The target is a UspA domain-containing protein from Pseudomonadota, and the sequence shown may be one domain of it: MFNRIMTPVDLAHVDKLERALDCAADLAKHYGLPITYVGVTSSAPGALGHNPKEFSQKLQSFVDGEIDKRGIEATAHTAMANDPATEIDNALIHAIDDTGADLVVMASHLPGAVEYIWPSNGGKIAQHAKCSVMLVRP

The starting binder is a nanobody, with residues numbered in order along the chain shown: EVQLVESGGGLVQPGGSLRLSCTASGMIFNILSMGWYRQAPGNQRELAATITSRDIPLYADSVKGRFTISRDKNTVYLQMNSLKPEDTAVYYCHLRLRVSSRKSEQYWGQGTQVTVSS

The two are predicted to dock like this:
């Protein structure tokens, strides 16, 4: 039986993730599980208009809204990548271990050409030996 | 009628410890989670720690490694170690019950003051 859900989010396109967010919340309530929402941001200095503290604050505000909206228990986790556009798969795989998740519930791809291409590598995430993955199509 | 009875607050020096407890009574069914939220003066109420019906803990980052939550049926405990002045707040017991597949209800205790001061 599952113990912890991880749900990757794209803060720039949350409206396109609604079905995946619904599924994660329904499973969390059904099984009595917490959710960790994970956002990926750049660890490289000089990213225009961004810093990790600001990103983490935005992610926490999103999570607080989901807790109120859906009646779940959840936390935020900011994952760092040098270049999110090319390293998002590895950042999310690392986040699975960091959060202790054994179930990932995520959209089949995150829309947003600006920040990263994902999940054309959903199969790579699903191959993580310690984790089950639910890919939710739009 | 659901009621939450809290105990264990008080005044402690920095580095000290306190143990909070909260017992839920009344029409208790389908517990989703129990735990504590805290509210410092001038701030919004925020999560400190909660534990789900599967006994899976969830902690705010500010308390990880220092606080330990546990549950025995309808009673939840929060062991607070290495307390800091920034932990000073009113700690409210929180209970979330599953009402249906899509709905939950929240219940709150009256709050217990925790003060960490020299």
């Amino acid at each position: 039986m599952f113990n912890r859900i991880m749900t990757p989010v794209d803060l720039a396109h949350v409206d396109k993730l609604e079905r995946a967010l619904d599924c994660a919340a329904d499973l969390a309530k059904h099984y009595g599980l917490p959710i960790t929402y994970v956002g990926v941001t750049s660890s490289a200095p000089g990213a225009l208009g961004h810093n990790p503290k600001e990103f983490s604050q935005k992610l926490q505000s999103f999570v607080d809204g989901e807790i109120d909206k859906r009646g779940i228990e959840a936390t935020a986790h900011t994952a760092m990548a040098n270049d999110p556009a090319t390293e998002i798969d590895n950042a999310l795989i690392h986040a699975i271990d960091d959060t202790g998740a054994d179930l990932v519930v995520m959209a089949s791809h995150l829309p947003g050409a600006v920040e990263y291409i994902w999940p054309s590598n959903g199969g790579k995430i699903a191959q993580h030996a310690k984790c089950s993955v639910m890919l939710v199509r739009p | 009628e659901v009621q939450l009875v809290e105990s264990g607050g008080g005044l402690v020096q920095p580095g000290g410890s306190l143990r909070l407890s909260c017992t839920a009574s009344g029409m208790i069914f389908n517990i989703l989670s129990m735990g504590w939220y805290r509210q410092a003066p001038g701030n919004q109420r925020e999560l400190a720690a909660t534990i789900t019906s599967r006994d899976i803990p969830l902690y705010a980052d500010s308390v990880k490694g220092r606080f330990t939550i546990s549950r025995d049926k309808n009673t939840v405990y929060l062991q607070m170690n290495s307390l800091k002045p920034e932990d000073t707040a009113v700690y409210y017991c929180h209970l979330r019950l599953r009402v249906s597949s899509r709905k939950s209800e929240q219940y709150w205790g009256q709050g217990t003051q925790v003060t960490v001061s020299s």

Everything said here about structure or binding comes from a structure prediction model; none of it has been measured in a laboratory.

## Arg98 to Pro, Gln106 to Ser

True or false: changing Arg98 to Pro and Gln106 to Ser, both in CDR3 of the starting binder, strengthens binding to the target.

True, by prediction: binding improves by a large margin. In the starting design, Arg98 only grazes the target's Lys29 and His30, and Gln106 has no lasting contact with the target at all. Afterwards neither Pro98 nor Ser106 touches the target steadily. One possible reason is that removing Arg98 takes a positive charge away from the positively charged Lys29. That is a modest explanation for a large gain, and because the two changes arrive together, neither can claim the credit. Both are carried forward, and this design becomes the reference.

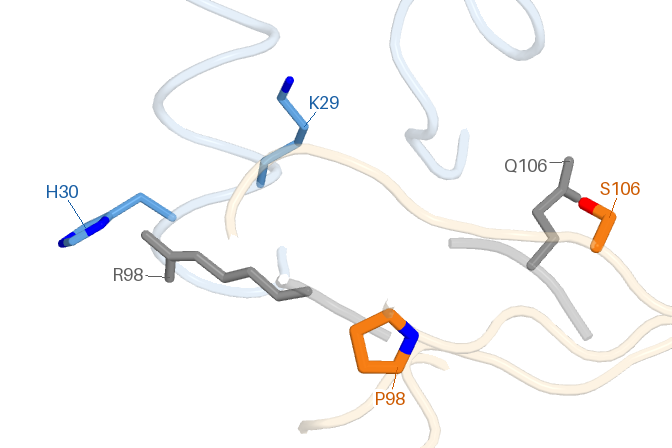
Close-up of Arg98 to Pro and Gln106 to Ser, with the old side chains in gray, the new ones in orange, and the target's Lys29 and His30 in blue. Throughout, dashed lines are the polar contacts of just the one model drawn; the text counts only contacts that most of the models share.

## Ser53 to Arg

How would binding to the target shift if the binder took on Ser53 to Arg, in CDR2?

It would probably strengthen, and plainly so. Ser53 in the reference makes only slight contact with the target's Gly32. Arg53 packs against Gly32 and its side chain also hydrogen-bonds to the backbone of His30. The likely reason is reach: arginine is much longer than serine and still polar at its tip. There is a small cost elsewhere, as the binder's Asp61 no longer packs against the target's His77. The change is kept, and the reference now carries Arg53.

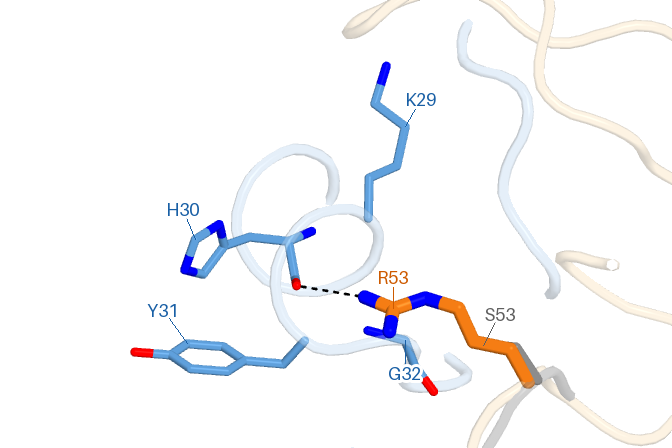
Close-up of Ser53 to Arg, with the target's Lys29, His30, Tyr31 and Gly32.

## Arg54 to Leu, Leu58 to Tyr

Tell me plainly whether Arg54 to Leu together with Leu58 to Tyr, both in CDR2, helps or harms the binder's binding.

Harms, and severely, according to the model. In the reference, the Arg54 side chain hydrogen-bonds to the backbone of the target's Tyr31 and packs on Gly32, while Leu58 packs against Pro34, Glu73, Ala74 and Thr75. With both replaced, the model cannot place the binder reliably, so no new contacts can be read. Leucine's side chain cannot form hydrogen bonds, which may be part of the problem, but the pair doesn't show which change does the damage. The reference stays as it was.

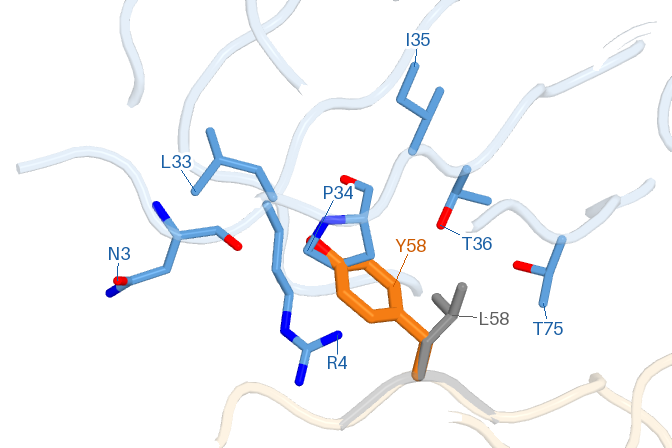
Close-up of Leu58 to Tyr, the variant laid onto the earlier design's pose, with the target's Asn3, Arg4, Leu33, Pro34, Ile35, Thr36 and Thr75.

## Ser33 to Asn, Arg54 to Lys

Weaker or stronger: the binder with Ser33 to Asn in CDR1 and Arg54 to Lys in CDR2?

Weaker, and by a wide margin in the prediction. Ser33 in the reference hydrogen-bonds to the target's Glu73 and packs against it; Arg54 holds the backbone of Tyr31 and rests on Gly32. Once both are changed, the predicted complex is too uncertain to interpret. Asparagine is still polar and lysine is still positively charged, so keeping the general character of these side chains is apparently not enough. Which of the two matters more remains open, and the reference is unchanged.

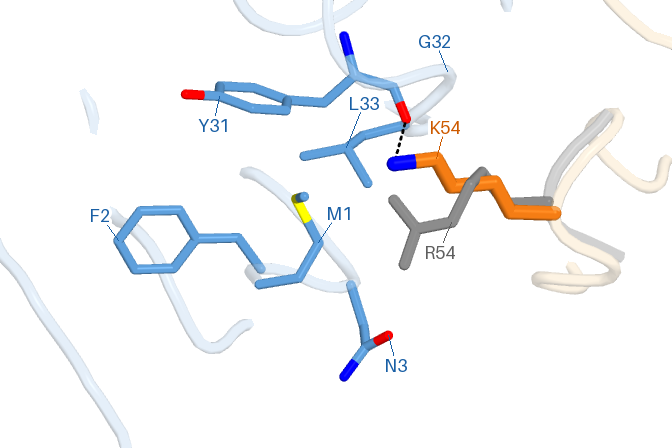
Close-up of Arg54 to Lys, with the target's Met1, Phe2, Asn3, Tyr31, Gly32 and Leu33.

## Pro57 to Glu

True or false: Pro57 to Glu, in CDR2, strengthens binding to the target.

False; binding is expected to get much weaker. Pro57 matters in the reference through its backbone, which hydrogen-bonds to the target's Arg4. With Glu57, the model finds no dependable arrangement. On paper, a negative glutamate near a positive arginine might look attractive, so charge doesn't account for the loss, and the contacts offer no clear alternative. The reference keeps Pro57.

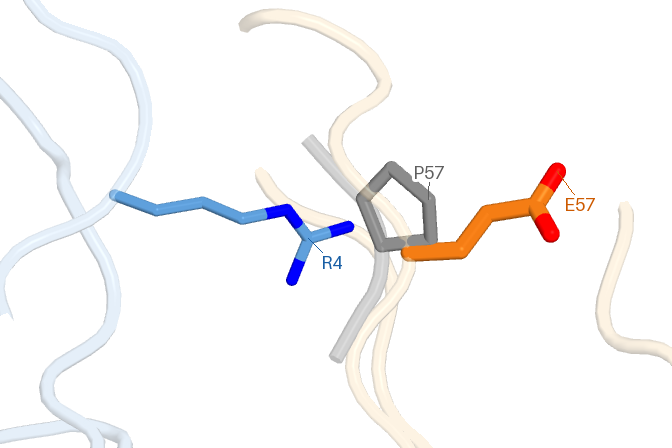
Close-up of Pro57 to Glu, with the target's Arg4.

## Arg53 to Tyr

How would binding to the target shift if the binder took on Arg53 to Tyr?

It would likely weaken a great deal. Tyr53 still packs on the target's Gly32, but the hydrogen bond from Arg53 to the backbone of His30 is gone. The neighbors in CDR2 suffer too: Thr52 no longer packs on Pro34, Arg54 leaves Gly32, and Ile56 leaves Arg4. A bulky aromatic ring probably doesn't fit here as the flexible arginine does. Arg53 remains in the reference.

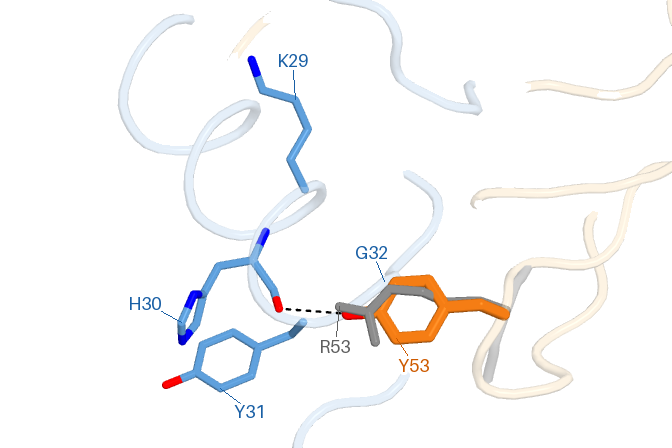
Close-up of Arg53 to Tyr, with the target's Lys29, His30, Tyr31 and Gly32.

## Arg54 to Lys, Leu58 to Phe

Tell me plainly whether Arg54 to Lys with Leu58 to Phe helps or harms the binder's binding.

Harms, with a large predicted loss. The reference has Arg54 bound to the backbone of the target's Tyr31 and packed on Gly32, and Leu58 lying against Pro34, Glu73, Ala74 and Thr75. With the two replacements, the model gives no trustworthy pose. Phenylalanine is as greasy as leucine but larger, so size may count at position 58; still, Lys54 changes at the same time and could be responsible. The reference stands.

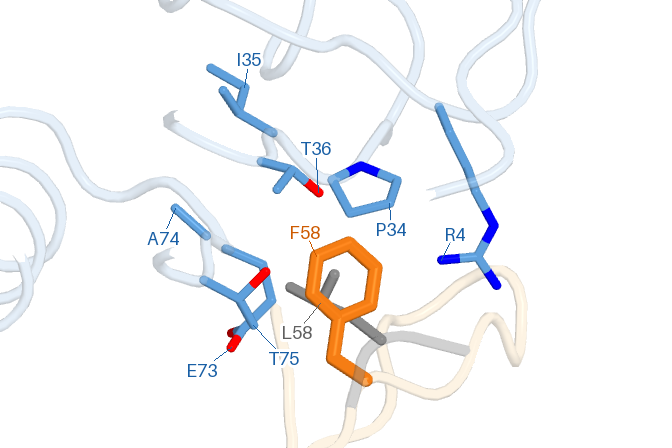
Close-up of Leu58 to Phe, with the target's Arg4, Pro34, Ile35, Thr36, Glu73, Ala74 and Thr75.

## Ser104 to Thr

Weaker or stronger: the binder with Ser104 to Thr, in CDR3?

Weaker, plainly though not drastically, in the model's view. Position 104 itself hardly changes: serine and threonine each make only a light contact with the target's Gly71. The visible difference is in CDR2, where Arg54 loses both its hydrogen bond to the backbone of Tyr31 and its packing on Gly32. Threonine's slightly greater bulk may disturb the binder's fit. Ser104 stays in the reference.

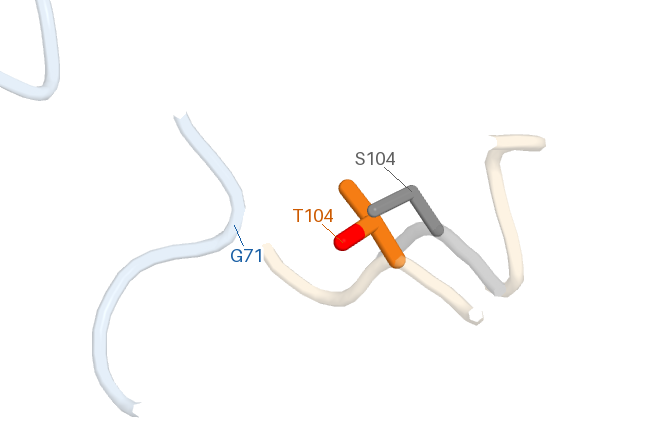
Close-up of Ser104 to Thr, with the target's Gly71.

## Ser104 to Ala

True or false: Ser104 to Ala strengthens binding to the target.

False; predicted binding gets much weaker. Ser104 touches the target's Gly71 only lightly, and Ala104 loses even that. Alanine is smaller than serine and lacks its hydroxyl group, so crowding is an unlikely culprit; loss of the hydroxyl is a more plausible one. Even so, so slight a contact doesn't explain so large a drop. The reference is unchanged.

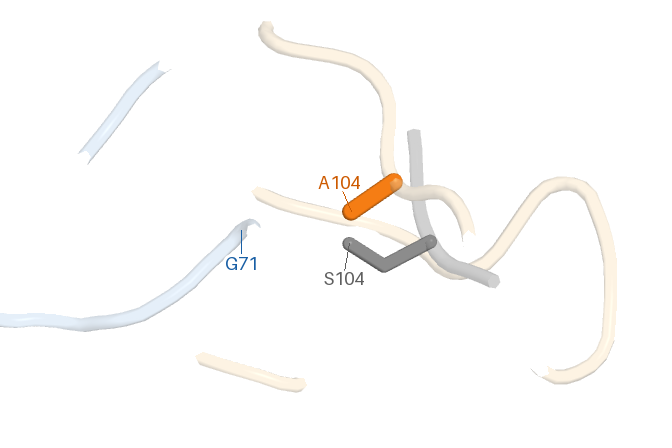
Close-up of Ser104 to Ala, with the target's Gly71.

## Ser104 to Val

How would binding to the target shift if the binder took on Ser104 to Val?

It would likely weaken sharply. The light touch on the target's Gly71 can no longer be traced, because the model has no firm placement for this variant. Valine is close to threonine in size but has no hydroxyl. Threonine, which keeps one, costs less than either alanine or valine, so the hydroxyl may well matter here, though the target contacts don't show how. Ser104 is retained.

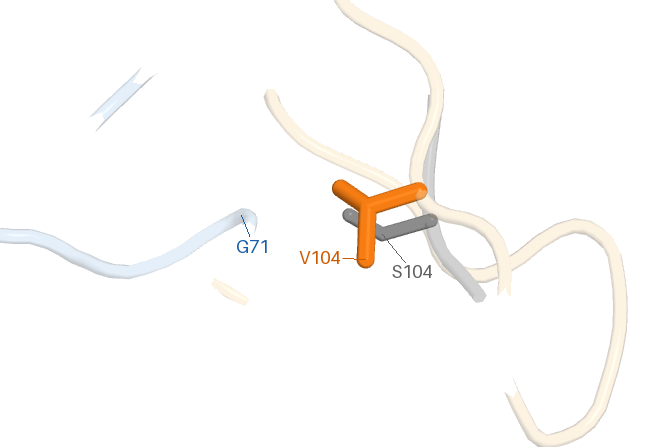
Close-up of Ser104 to Val, with the target's Gly71.

## Arg53 to Gln, Tyr59 to Asn

Tell me plainly whether Arg53 to Gln with Tyr59 to Asn, both in CDR2, helps or harms the binder's binding.

Harms, by a plain but not extreme amount in the prediction. Gln53 still packs on the target's Gly32 but loses the hydrogen bond that Arg53 makes to the backbone of His30. Position 59 looks much the same either way, with a faint contact to Thr75. Glutamine is shorter than arginine and uncharged, which may explain the lost bond, but a contribution from Asn59 can't be excluded. The reference keeps Arg53 and Tyr59.

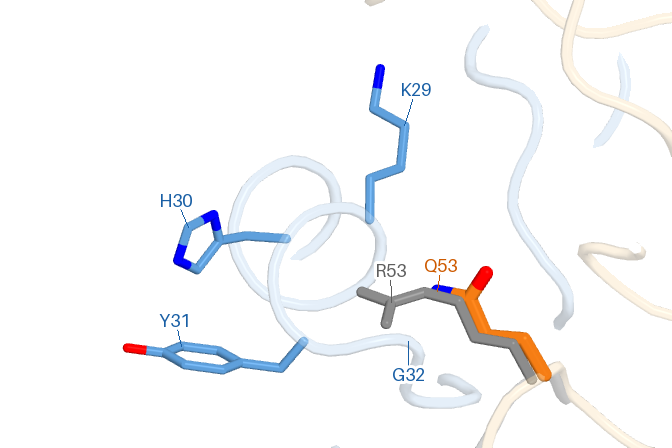
Close-up of Arg53 to Gln, with the target's Lys29, His30, Tyr31 and Gly32.

## Thr50 to His, Arg96 to Gly

Weaker or stronger: the binder with Thr50 to His in CDR2 and Arg96 to Gly in CDR3?

Weaker, and heavily so by prediction. In the reference both residues meet the target's Glu73: Thr50 packs against it, and Arg96 forms a salt bridge with it while also packing on Gly71. The altered binder has no pose the model trusts. Glycine has no side chain and so cannot form that salt bridge, a likely part of the loss, although His50 may contribute as well. Neither change is adopted.

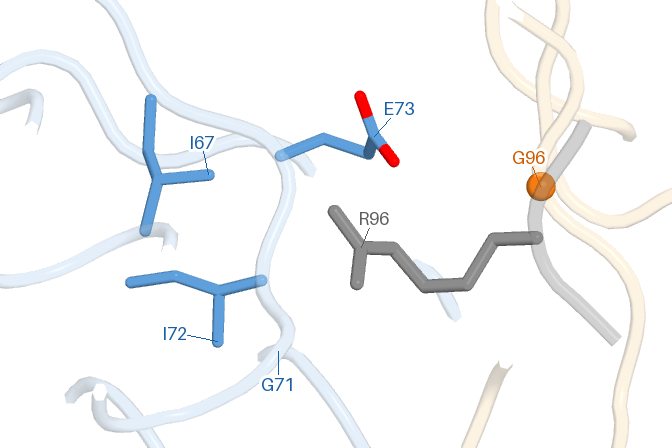
Close-up of Arg96 to Gly, with the target's Ile67, Gly71, Ile72 and Glu73.

## Val99 to Ile

True or false: Val99 to Ile, in CDR3, strengthens binding to the target.

False; binding is essentially unchanged in the model. Neither Val99 nor Ile99 makes a steady contact with the target. The two side chains are also similar, both greasy and differing little in size, so a flat result is unsurprising. The reference keeps Val99.

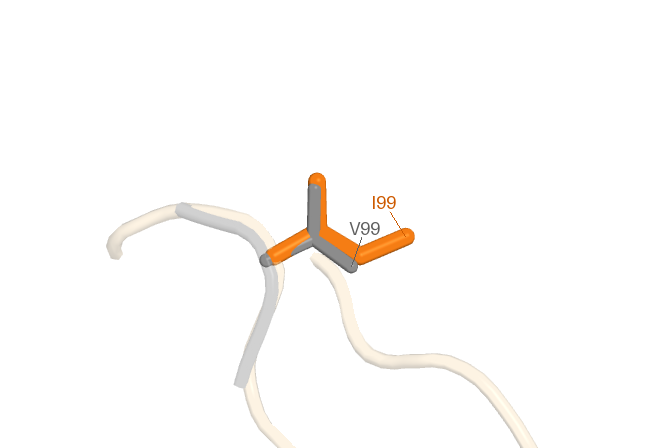
Close-up of Val99 to Ile, with no target residue close enough to be drawn.

## Ile56 to Tyr, Leu58 to Ser

How would binding to the target shift if the binder took on Ile56 to Tyr and Leu58 to Ser, both in CDR2?

It would likely weaken by a large amount. Ile56 in the reference packs on the target's Asn3, Arg4 and Pro34, and Leu58 on Pro34, Glu73, Ala74 and Thr75. With both gone, the model no longer commits to a binding arrangement. Serine is small and polar, so it probably can't replace leucine's greasy packing, but Tyr56 may also be at fault. The reference stays put.

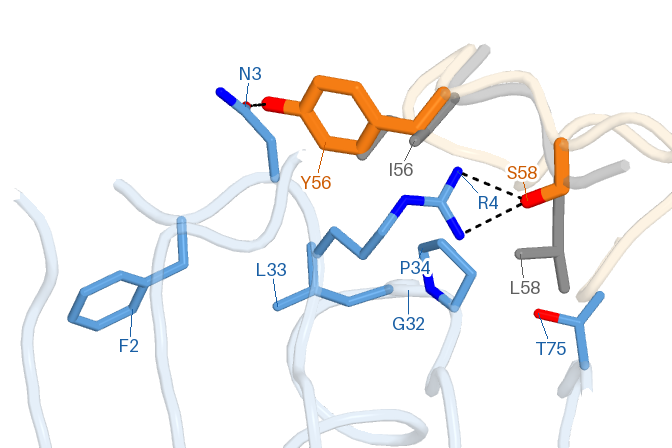
Close-up of Ile56 to Tyr and Leu58 to Ser, with the target's Phe2, Asn3, Arg4, Gly32, Leu33, Pro34 and Thr75.

## Thr52 to Tyr

Tell me plainly whether Thr52 to Tyr, in CDR2, helps or harms the binder's binding.

Harms, and badly, if the prediction holds. The Thr52 side chain hydrogen-bonds to the backbone of the target's Gly32 and packs on Pro34. With Tyr52, the predicted position of the binder becomes unreliable. Tyrosine also carries a hydroxyl but is far larger, so lack of room is the likeliest reason. Thr52 stays.

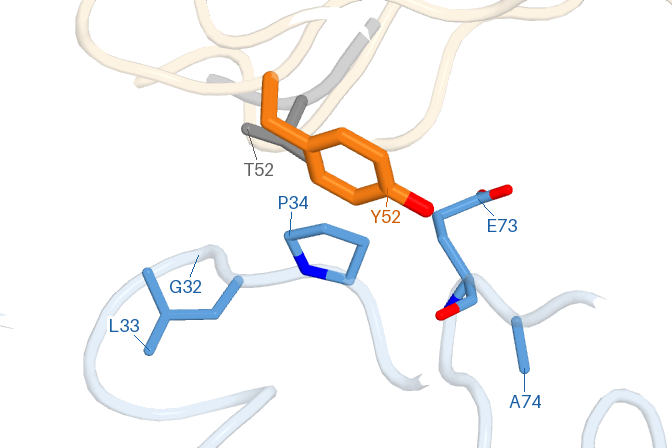
Close-up of Thr52 to Tyr, with the target's Gly32, Leu33, Pro34, Glu73 and Ala74.

## Ser33 to Gly

Weaker or stronger: the binder with Ser33 to Gly, in CDR1?

Stronger, by a plain margin in the model. This may seem odd, since Ser33 hydrogen-bonds to the target's Glu73 and packs on it, while Gly33 merely brushes it. Other binder residues make up for this: Thr50 now hydrogen-bonds to Glu73, and Gln44, in the framework, hydrogen-bonds to Ser61 and Asp64. In exchange, Arg54 lets go of the Tyr31 backbone and Leu58 no longer packs on Glu73. The smaller glycine perhaps lets the binder settle differently. The change is carried forward, and the reference now has Gly33.

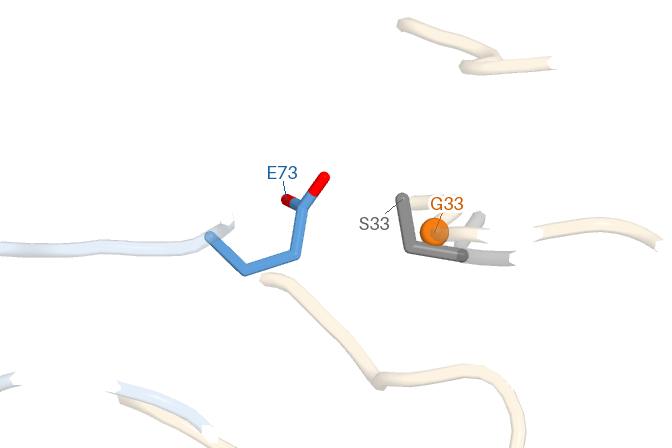
Close-up of Ser33 to Gly, with the target's Glu73.

## Leu58 to Arg

True or false: Leu58 to Arg strengthens binding to the target.

False; binding is predicted to get far weaker. In the new reference, Leu58 packs on the target's Pro34, Ala74 and Thr75. With Arg58, the model loses its confident placement. A long, charged side chain is probably a poor substitute for a compact greasy one in this mostly uncharged spot. Here position 58 changes alone, so the loss belongs to it. Leu58 is kept.

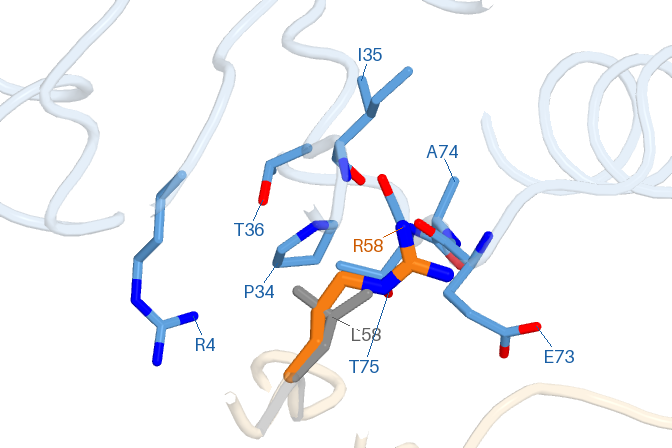
Close-up of Leu58 to Arg, the variant laid onto the earlier design's pose, with the target's Arg4, Pro34, Ile35, Thr36, Glu73, Ala74 and Thr75.

## Gly33 to Lys, Leu58 to Asp

How would binding to the target shift if the binder took on Gly33 to Lys and Leu58 to Asp?

It would likely weaken, again by a large amount. Gly33 just brushes the target's Glu73, and Leu58 packs on Pro34, Ala74 and Thr75. A positive lysine near Glu73 might sound promising, yet the model can't place this pair of changes with confidence. Asp58 puts a charge where leucine's greasy packing was, a plausible cause, though Lys33 may share the blame. The reference is not altered.

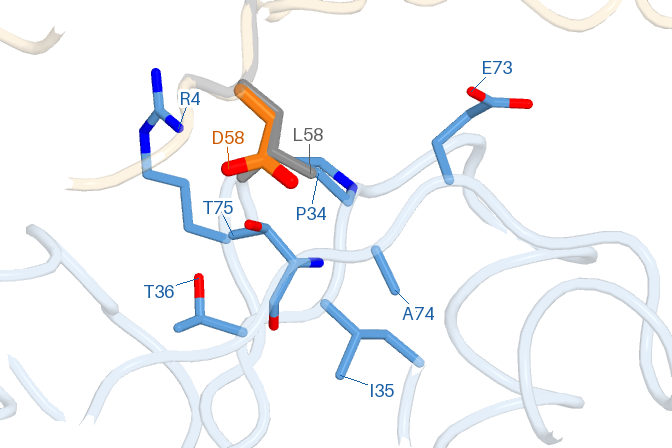
Close-up of Leu58 to Asp, the variant laid onto the earlier design's pose, with the target's Arg4, Pro34, Ile35, Thr36, Glu73, Ala74 and Thr75.

## Where the design ends up

The best design overall is the one with Gly33, Arg53, Pro98 and Ser106, predicted to bind far better than the start: EVQLVESGGGLVQPGGSLRLSCTASGMIFNILGMGWYRQAPGNQRELAATITRRDIPLYADSVKGRFTISRDKNTVYLQMNSLKPEDTAVYYCHLRLPVSSRKSESYWGQGTQVTVSS

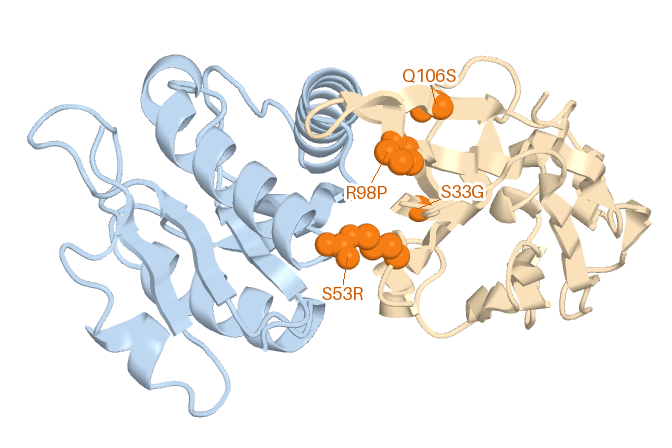
The whole final complex, with the target in pale blue, the binder in pale orange, and the side chains that differ from the start as orange spheres.

## What this target wants from a binder

The predictions favor a binder that works mainly through CDR2. Position 58 wants leucine, set against the target's Pro34, Ala74 and Thr75: arginine alone fails there, and every pair that replaces this leucine fails too. Position 52 wants a small side chain that can hydrogen-bond to the Gly32 backbone, as threonine does; tyrosine fails. Position 53 favors arginine, which reaches the backbone of Lys29 and His30 in the final design. Serine and tyrosine do worse, as does glutamine, though it was tried only alongside another change.

Keep Pro57, whose backbone bonds to Arg4. Keeping Arg54 and Ile56 also looks wise, but their replacements were only ever tested in pairs.

Around the target's Glu73, the predictions favor Arg96 for its opposite charge and Thr50 for its hydrogen bond, again with the caution that they were changed together. Position 33 does best as glycine; asparagine and lysine appear only in failing pairs. Ser104 should stay, even though its contacts don't say why.

Avoid bulk at position 52, charge at position 58, and the assumption that a similar side chain will do. And look beyond direct contacts: Pro98 and Ser106 arrive with a large predicted gain while touching nothing on the target steadily.